# Mutating an antibody Fv against an insect OTU domain

The target is an OTU domain-containing protein from Endopterygota, the insects that undergo complete metamorphosis.

Target sequence: MKREVLKIQGLLVPHHVVPIKGDGSCLFRALSFLIFNSQKQAPLVRRQIVQLVASDWHSFGILSHDANGDNYRSSADYLEEMSQPYCYGGYCELKAAARIYNYRFEVFRSGELYADAGNHGRAVRRLRFTRDLSCGHFDAYVPA

Starting Fv: VH: EVQLVQSGPELKKPGASVKVSCKASGYTFTTYFINWVRQAPGQGLEWMGWIDTITGSPTYADDFKGRFVFSLDTSVSTAYLQISSLKAEDTAVYYCEREDPDDNWGQGTLVTVSS VL: DIQVTQSPSSLSASVGDRVTITCITSTDIDDYLNWYQQKPGKVPKLLISGADDLQPGVPSRFSGSGSGTDFTLTISSLQPEDVATYYCLQYDVDPLTFGQGTKVEIK

This is the structural model for those sequences.
């Protein structure tokens, strides 16, 4: 299992990388692993997140991003597109996950905190974000 | 322990209404959707839809749009299925099920519709 | 909607026989398929999640395989307590769809 070091509150803390299948569902697979200890609940996780975002559009709509990086124009457009299994999730969906599952999610890029969602003091779950030429990828971290 | 406890069996005449309850315990009710599943006597399982326990927003499978209504009372961690204008073909066992990897089903509620 | 075709609709086998049940989906659902067992008068019980993940407490004679559109539940050595109806469920995309069921009996 690949091992990486994360900078957490000024300390270098080793973690194992849990590889996630690299497709449009990778955020939801990573969250499925971090919440349910299995990548196979990704459709459940996607469904719950997408429904919350669409149902509370005033809170989430400005965080939403389509394939071009623009906000979705409506909750109906968001729901239709983001319900598809190949559609990538991002920060909007991470914020929703933190609210649904009551975790703090911390996203690391190159060993440093890149983004976070959820209240301090909640149980922490950590994601690995990598970027290639076309799109980003999410893996999960577990403490070493 | 997670439990889903449904209301007891119902005997109704055609044209009446019924409301089945599904009371959840042992977890934070708003974490998971509640599915409803129908099984007519001697028949297979049919997914009817779900209800979002945060917002109360239901989603119905096409065959269940109309006379079937999902609702919640989050103050008592309870989901409801209401069926109006009951028909004989609505005779079935109705299950609630928590959408989660841990396989949590209610015990089922038999609704019998006969003249 | 994703069509799920389960076969056979029923089968009869002897104790100790290997039993296979198949589900074929109309579109690629990756590995997002569950297998349930339902004994008469009982609630369905999840046996296998995500095509091949055996649930805790389920006997090891049960196994699942497949991805994409073709999925199989196998009972390696049929036991008397395995008499039940078995269902698959695709959970990739709503509406969720069950297979029609396979009734398994002992000869």
């Amino acid at each position: 299992m690949k091992r990486e070091v994360l900078k957490i509150q000024g300390l270098l803390v080793p973690h194992h990388v849990v590889p996630i299948k690299g497709d449009g569902s990778c955020l939801f697979r990573a969250l499925s692993f971090l919440i349910f200890n299995s990548q196979k609940q990704a459709p459940l996780v996607r469904r719950q997140i997408v429904q919350l975002v669409a149902s509370d559009w005033h809170s989430f709509g400005i965080l939403s991003h389509d394939a071009n990086g623009d906000n979705y124009r409506s909750s109906a457009d968001y729901l239709e597109e983001m319900s598809q299994p190949y559609c990538y999730g991002g920060y909007c969906e991470l914020k929703a996950a933190a609210r649904i599952y009551n975790y703090r999610f911390e996203v690391f890029r190159s060993g440093e905190l890149y983004a976070d969602a959820g209240n301090h003091g909640r149980a922490v779950r950590r994601l690995r974000f990598t970027r290639d030429l076309s799109c980003g990828h999410f893996d999960a971290y577990v403490p070493a | 322990e997670v439990q889903l406890v449904q209301s007891g069996p119902e005997l109704k005449k055609p044209g009446a209404s019924v409301k089945v309850s599904c009371k959840a315990s042992g977890y934070t009710f708003t974490t998971y959707f509640i599915n409803w599943v129908r099984q007519a006597p001697g028949q297979g399982l049919e997914w009817m839809g779900w209800i979002d326990t945060i917002t109360g927003s239901p989603t119905y499978a096409d065959d269940f749009k109309g006379r079937f209504v999902f609702s919640l009372d989050t103050s008592v961690s309870t989901a409801y299925l209401q069926i109006s204008s009951l028909k004989a073909e609505d005779t079935a066992v109705y299950y609630c099920e928590r959408e989660d990897p841990d396989d949590n089903w209610g015990q089922g509620t038999l609704v019998t519709v006969s003249s | 909607d994703i069509q799920v075709t389960q076969s056979p609709s029923s089968l009869s086998a002897s104790v100790g026989d290997r039993v296979t049940i198949t589900c074929i989906t109309s579109t690629d659902i990756d590995d997002y398929l569950n297998w349930y067992q339902q004994k008469p008068g009982k609630v369905p019980k999840l046996l296998i999640s995500g095509a091949d993940d055996l649930q805790p407490g389920v006997p090891s004679r049960f196994s699942g395989s497949g991805s994409g559109t073709d999925f199989t539940l196998t009972i390696s050595s049929l036991q008397p307590e395995d008499v039940a109806t078995y269902y698959c469920l695709q959970y990739d995309v709503d509406p969720l769809t069950f297979g029609q069921g396979t009734k398994v009996e002992i000869k």

The site spans a helical stretch from Ala42 to Ser55, the preceding loop around Lys40, and neighbours including Lys21, Arg29, Phe36, Pro85 and Tyr101. Binder residues carry H: (heavy chain) or L: (light chain), target residues have no prefix, and numbering is sequential along each chain.

Every structure and outcome here reflects a computed view of the interface, not a laboratory measurement. Each mutant is compared with the parent sequence, the best design so far, and only improvements are carried forward.

## H:p.Phe33His

Problem: With H:p.Phe33His, is binding tightened or loosened?

Solution: Loosened, by the look of the prediction. H:Phe33 lies against Arg47, Gln48 and Gln51, whereas histidine keeps only Gln48, and L:Val93 also loses Pro85. The smaller, more polar ring probably covers this helix less well.

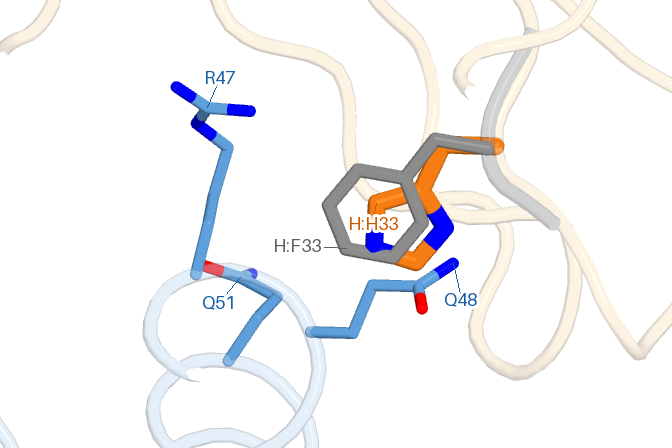
H:p.Phe33His, with the old side chain gray, the new one orange, and target residues Arg47, Gln48 and Gln51 blue. Each close-up shows one of several predicted models, with close polar atoms joined by dashes; the text follows the consensus of the predictions, so the two can differ.

## L:p.Asp53Phe

Problem: Is L:p.Asp53Phe likely to strengthen binding?

Solution: No, predicted binding is far weaker. L:Asp53 rests against Lys40 and forms a salt bridge with it. The mutant cannot be placed reliably, plausibly because phenylalanine adds bulk and cannot pair with lysine's charge.

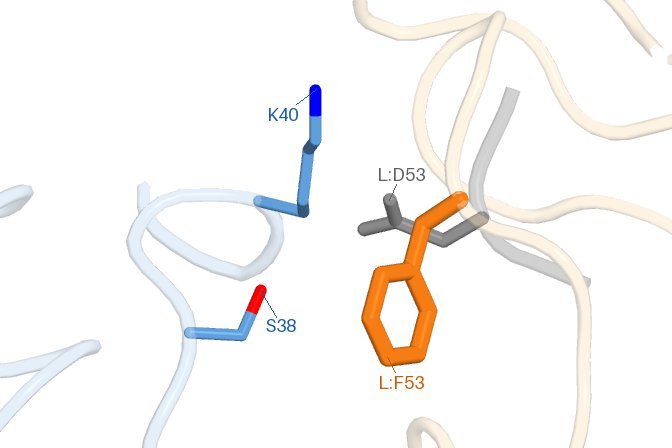
L:p.Asp53Phe beside Ser38 and Lys40.

## L:p.Asp30Glu + L:p.Gly50Ser + L:p.Asp52Val

Problem: Do these mutations reduce the binder's hold on the target?

Solution: Yes, the predicted hold is greatly reduced. In the parent sequence, L:Asp30 pairs with Lys21 and Arg29, while the L:Gly50 backbone and L:Asp52 carboxylate engage Lys40. No dependable pose emerges. Valine's missing charge may matter, but no mutation is isolated.

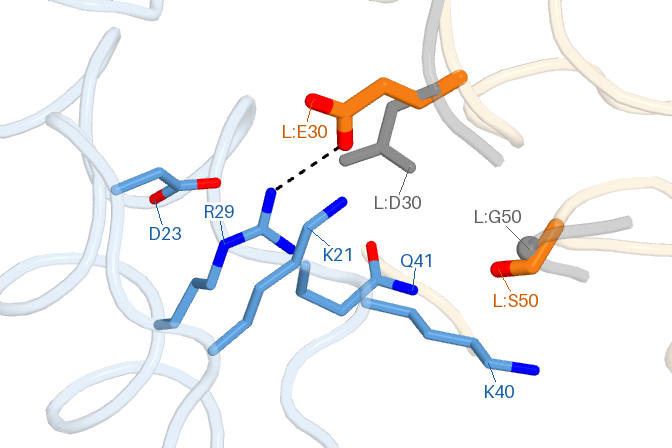
L:p.Asp30Glu + L:p.Gly50Ser near Lys21, Asp23, Arg29 and Lys40.

## H:p.Glu99Met + L:p.Tyr32Glu

Problem: With this pair, is binding tightened or loosened?

Solution: Much loosened, as modelled, and the pose is uncertain. Methionine cannot reproduce H:Glu99's salt bridge to Arg47, and glutamate lacks the ring that L:Tyr32 sets against Lys40 and Pro43. Either loss could be responsible.

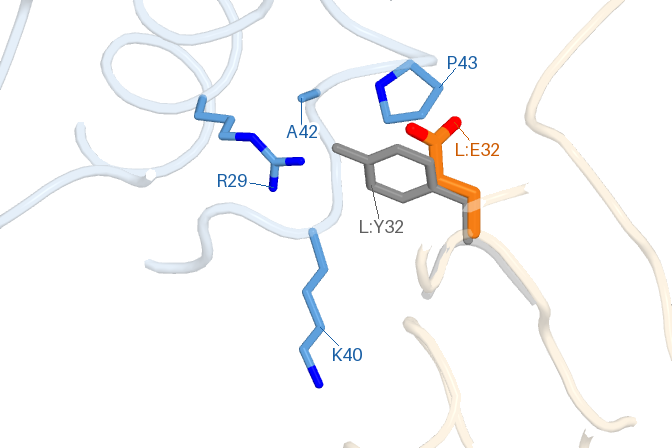
L:p.Tyr32Glu, laid onto the parent sequence's pose, near Arg29, Lys40 and Pro43.

## H:p.Tyr32Arg + H:p.Thr59Val + L:p.Tyr91Phe

Problem: Is this combination likely to strengthen binding?

Solution: No, it is predicted to weaken it severely, leaving no trustworthy pose. Beforehand, H:Tyr32 meets Phe36, H:Thr59 has no steady partner, and L:Tyr91 hydrogen-bonds to the Lys40 backbone. Placing a charge beside Phe36 or removing L:Tyr91's hydroxyl may be costly.

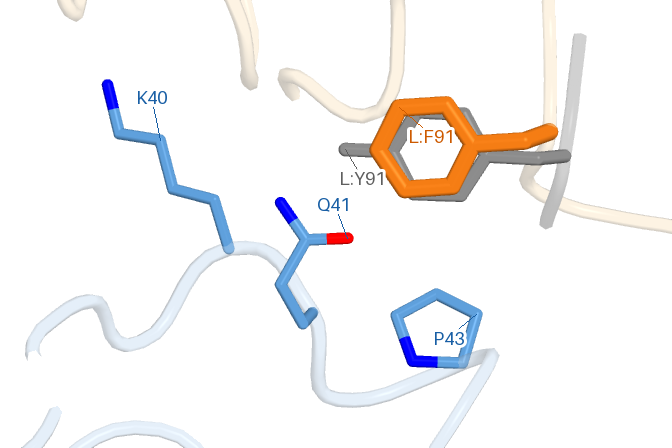
L:p.Tyr91Phe with Lys40, Gln41 and Pro43.

## H:p.Phe33Leu + L:p.Asp31Pro

Problem: Does this pair reduce the binder's hold?

Solution: Yes, the computed hold drops sharply. Leucine replaces the ring lying along Arg47, Gln48 and Gln51, and proline may distort the loop where L:Asp31 touches Lys40. With the mutant's placement unresolved, both explanations remain conjecture.

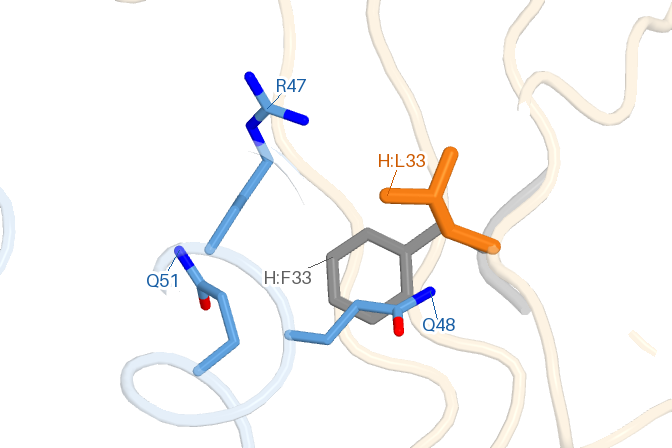
H:p.Phe33Leu, overlaid on the parent sequence's pose, beside Arg47, Gln48 and Gln51.

## H:p.Tyr32Leu + H:p.Glu99Ser + L:p.Tyr91Arg

Problem: With these mutations, is binding tightened or loosened?

Solution: Greatly loosened in the prediction, with no convincing pose. The original residues contact Phe36, Arg47 and Lys40, respectively. Removing an acid and adding arginine probably suits this positively charged patch poorly, though the effects cannot be separated.

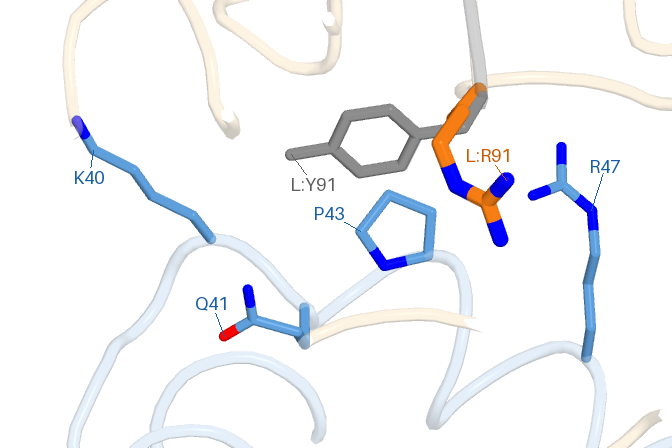
L:p.Tyr91Arg among Lys40, Gln41, Pro43 and Arg47.

## H:p.Trp50His + H:p.Thr55Ile + H:p.Pro101Trp

Problem: Is this set likely to strengthen binding?

Solution: No, much weaker binding is expected. In the parent sequence, H:Trp50 leans on Arg47, H:Thr55 on Ser55, and H:Pro101 on Phe36 and Gln41. Shrinking the first or enlarging the last could spoil the fit, but the new contacts are too uncertain to tell.

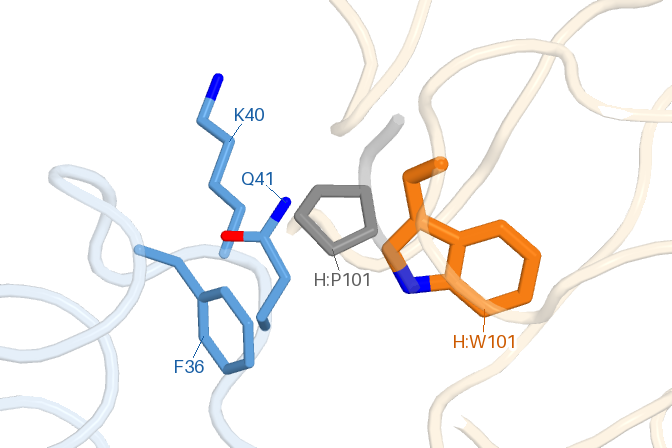
H:p.Pro101Trp near Phe36, Lys40 and Gln41.

## H:p.Thr55His + L:p.Asp30Trp

Problem: Do these mutations lessen the binder's hold?

Solution: Yes, the modelled hold is far poorer, and no clear pose remains. Tryptophan cannot replace L:Asp30's salt bridges to Lys21 and Arg29, while histidine adds bulk beside Ser55. Either could contribute.

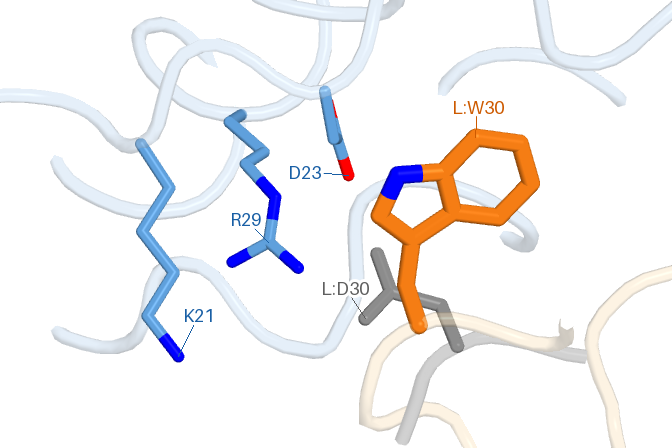
L:p.Asp30Trp with Lys21, Asp23 and Arg29.

## H:p.Phe33Tyr + L:p.Tyr32His + L:p.Tyr91Phe

Problem: With these ring swaps, is binding tightened or loosened?

Solution: Loosened drastically, judging by the prediction, which settles on no reliable pose. Possible causes include an added hydroxyl near Gln48, a smaller polar ring against Pro43, and loss of the L:Tyr91 hydroxyl by the Lys40 backbone.

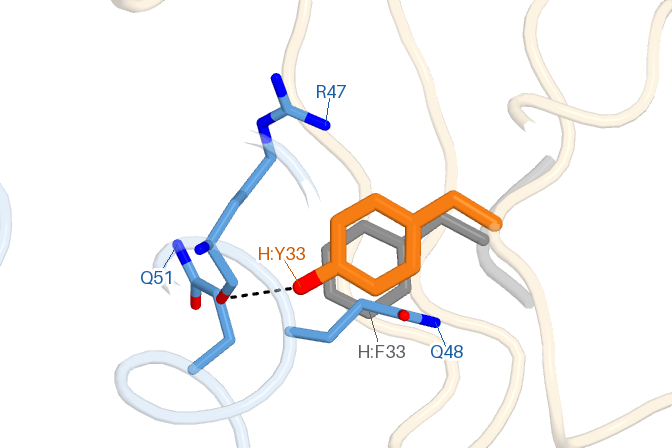
H:p.Phe33Tyr beside Arg47, Gln48 and Gln51.

## L:p.Tyr32Phe

Problem: Is L:p.Tyr32Phe likely to strengthen binding?

Solution: Yes, predicted binding improves, and the mutation is kept. The ring trades its hydrogen bond with Arg29 for packing, retains Lys40 and Pro43, and adds Ala42. L:Asp31 gains a salt bridge to Arg29, and L:Asp92 reaches Pro85. A compact nonpolar ring apparently settles better here.

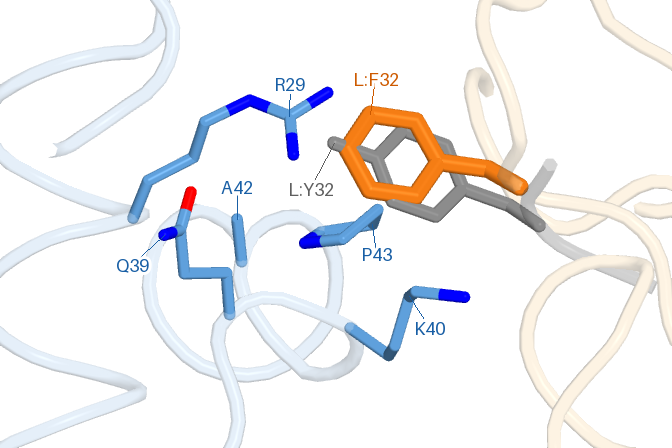
L:p.Tyr32Phe among Arg29, Lys40, Ala42 and Pro43.

## L:p.Phe32Trp

Problem: Does L:p.Phe32Trp reduce the binder's hold?

Solution: Yes, the predicted hold is reduced. Tryptophan keeps Arg29 and Pro43 but loses Lys40 and Ala42. L:Asp31 parts from Arg29 and Lys40, and L:Asp53 loses its Lys40 salt bridge, suggesting that the larger ring displaces its neighbours.

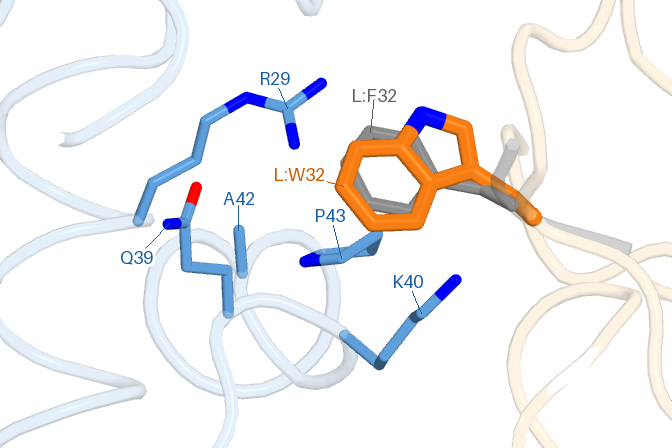
L:p.Phe32Trp among Arg29, Lys40, Ala42 and Pro43.

## H:p.Tyr32Phe + L:p.Asp92Leu

Problem: With this pair, is binding tightened or loosened?

Solution: Greatly tightened, as modelled, so both join the parent sequence. H:Phe32 still meets Phe36 and L:Leu92 still meets Pro85, while L:Asp31 and L:Phe32 lose Arg29. Contacts alone do not explain the gain. More hydrophobic side chains may suit these nonpolar partners, but neither mutation earns individual credit.

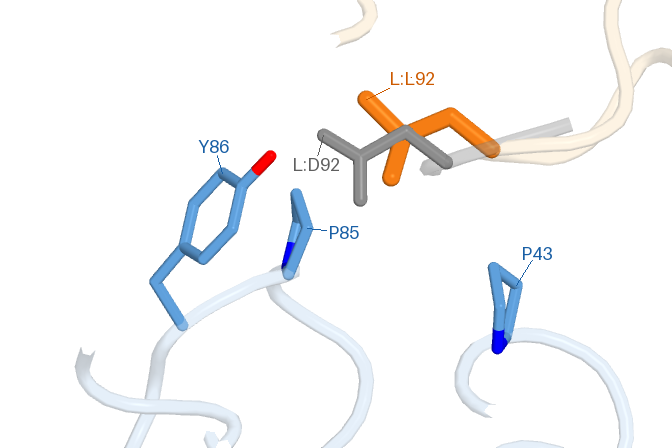
L:p.Asp92Leu near Pro43, Pro85 and Tyr86.

## L:p.Asp31Glu

Problem: Is L:p.Asp31Glu likely to strengthen binding?

Solution: No, it is predicted to be about neutral and is not kept. The longer acid still touches Lys40 but moves its salt bridge from there to Arg29, seemingly an even trade. H:Ile54 gains contact with Ile100 and L:Asp30 hydrogen-bonds to Tyr86, without evident benefit.

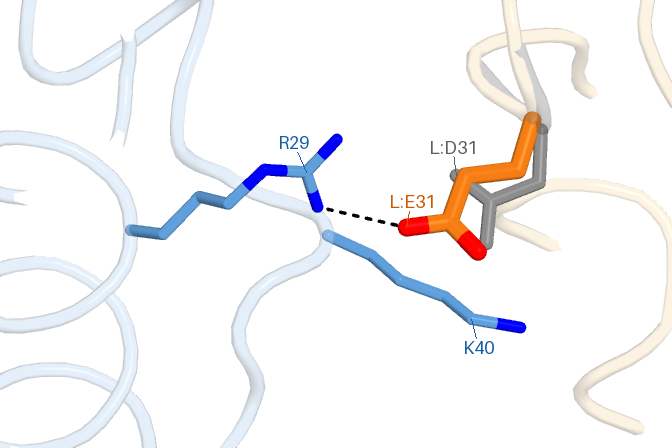
L:p.Asp31Glu with Arg29 and Lys40.

## H:p.Phe32Trp + H:p.Asp100Lys + L:p.Val93Thr

Problem: Does this combination reduce the binder's hold?

Solution: No, the computed hold is essentially unaffected, and the parent sequence stands. H:Trp32 keeps Phe36 and adds Gln48 and Tyr101. H:Lys100 meets Phe36, whereas aspartate only grazes Leu44. L:Thr93 retains Pro85, and L:Leu92 gains Tyr86. The extra contacts bring no apparent net advantage.

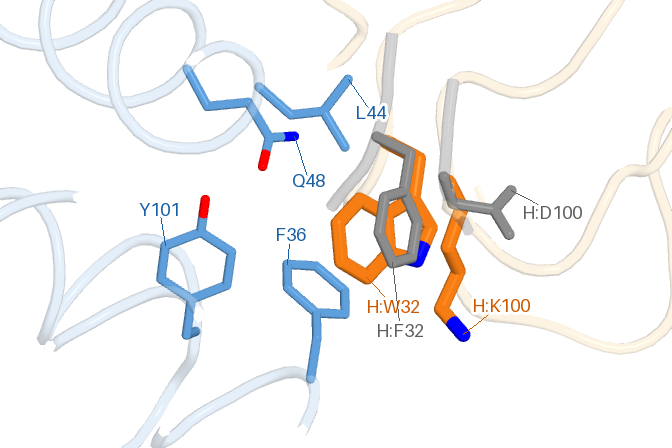
H:p.Phe32Trp + H:p.Asp100Lys near Phe36, Leu44, Gln48 and Tyr101.

## H:p.Ile54Leu + H:p.Ser57Thr + L:p.Asp31Glu

Problem: With these mutations, is binding tightened or loosened?

Solution: Tightened, according to the prediction, and all are kept. H:Leu54 rests on Leu52 and H:Thr57 on Gln51, which their predecessors merely brush. H:Thr55 gains Leu52, and H:Asp52 picks up Gln51 as H:Phe33 releases it. L:Glu31 again shifts its salt bridge to Arg29. Since that mutation alone is about neutral, closer heavy-chain packing probably contributes.

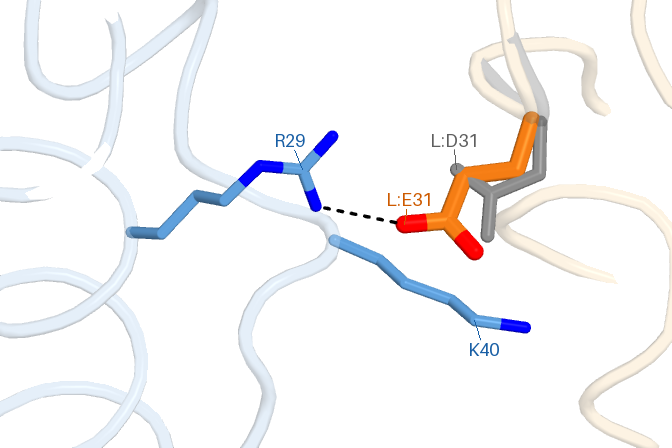
L:p.Asp31Glu beside Arg29 and Lys40.

## What the target wants

This last mutant is the best overall, with far better predicted binding than the start and a confidently modelled interface. It carries H:p.Tyr32Phe + H:p.Ile54Leu + H:p.Ser57Thr + L:p.Asp31Glu + L:p.Tyr32Phe + L:p.Asp92Leu.

Final Fv: VH: EVQLVQSGPELKKPGASVKVSCKASGYTFTTFFINWVRQAPGQGLEWMGWIDTLTGTPTYADDFKGRFVFSLDTSVSTAYLQISSLKAEDTAVYYCEREDPDDNWGQGTLVTVSS VL: DIQVTQSPSSLSASVGDRVTITCITSTDIDEFLNWYQQKPGKVPKLLISGADDLQPGVPSRFSGSGSGTDFTLTISSLQPEDVATYYCLQYLVDPLTFGQGTKVEIK

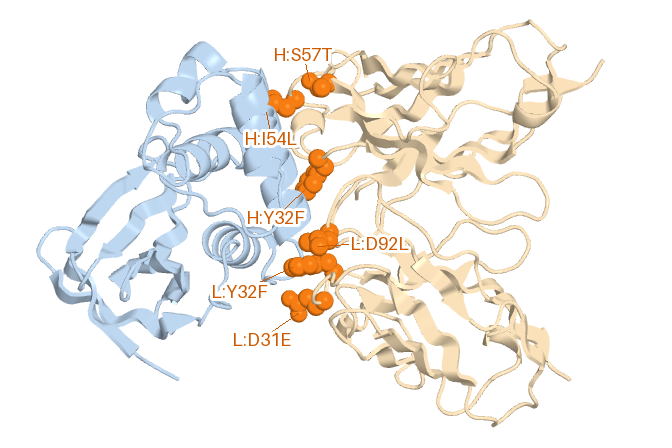
The final complex, with the target pale blue, the binder pale orange, and side chains that differ from the start as orange spheres.

The predictions favor acids facing the target's positive charges: L:Asp30 at Lys21 and Arg29, either acid at L:31, L:Asp52 and L:Asp53 at Lys40, and H:Glu99 at Arg47. They also favor nonpolar packing, with L:Phe32 against Lys40 and Pro43, and H:Phe33 against Arg47 and Gln48.

With support only from combined mutations, they favor H:Phe32 at Phe36, L:Leu92 at Pro85, H:Leu54 at Leu52 and H:Thr57 at Gln51, and keeping H:Trp50, H:Pro101 and the hydrogen-bonding L:Tyr91.

The clearest changes to avoid are a bulky hydrophobe in place of L:Asp53, histidine at H:33 and tryptophan at L:32. Combinations that strip away salt-bridging acids also fare badly in the predictions.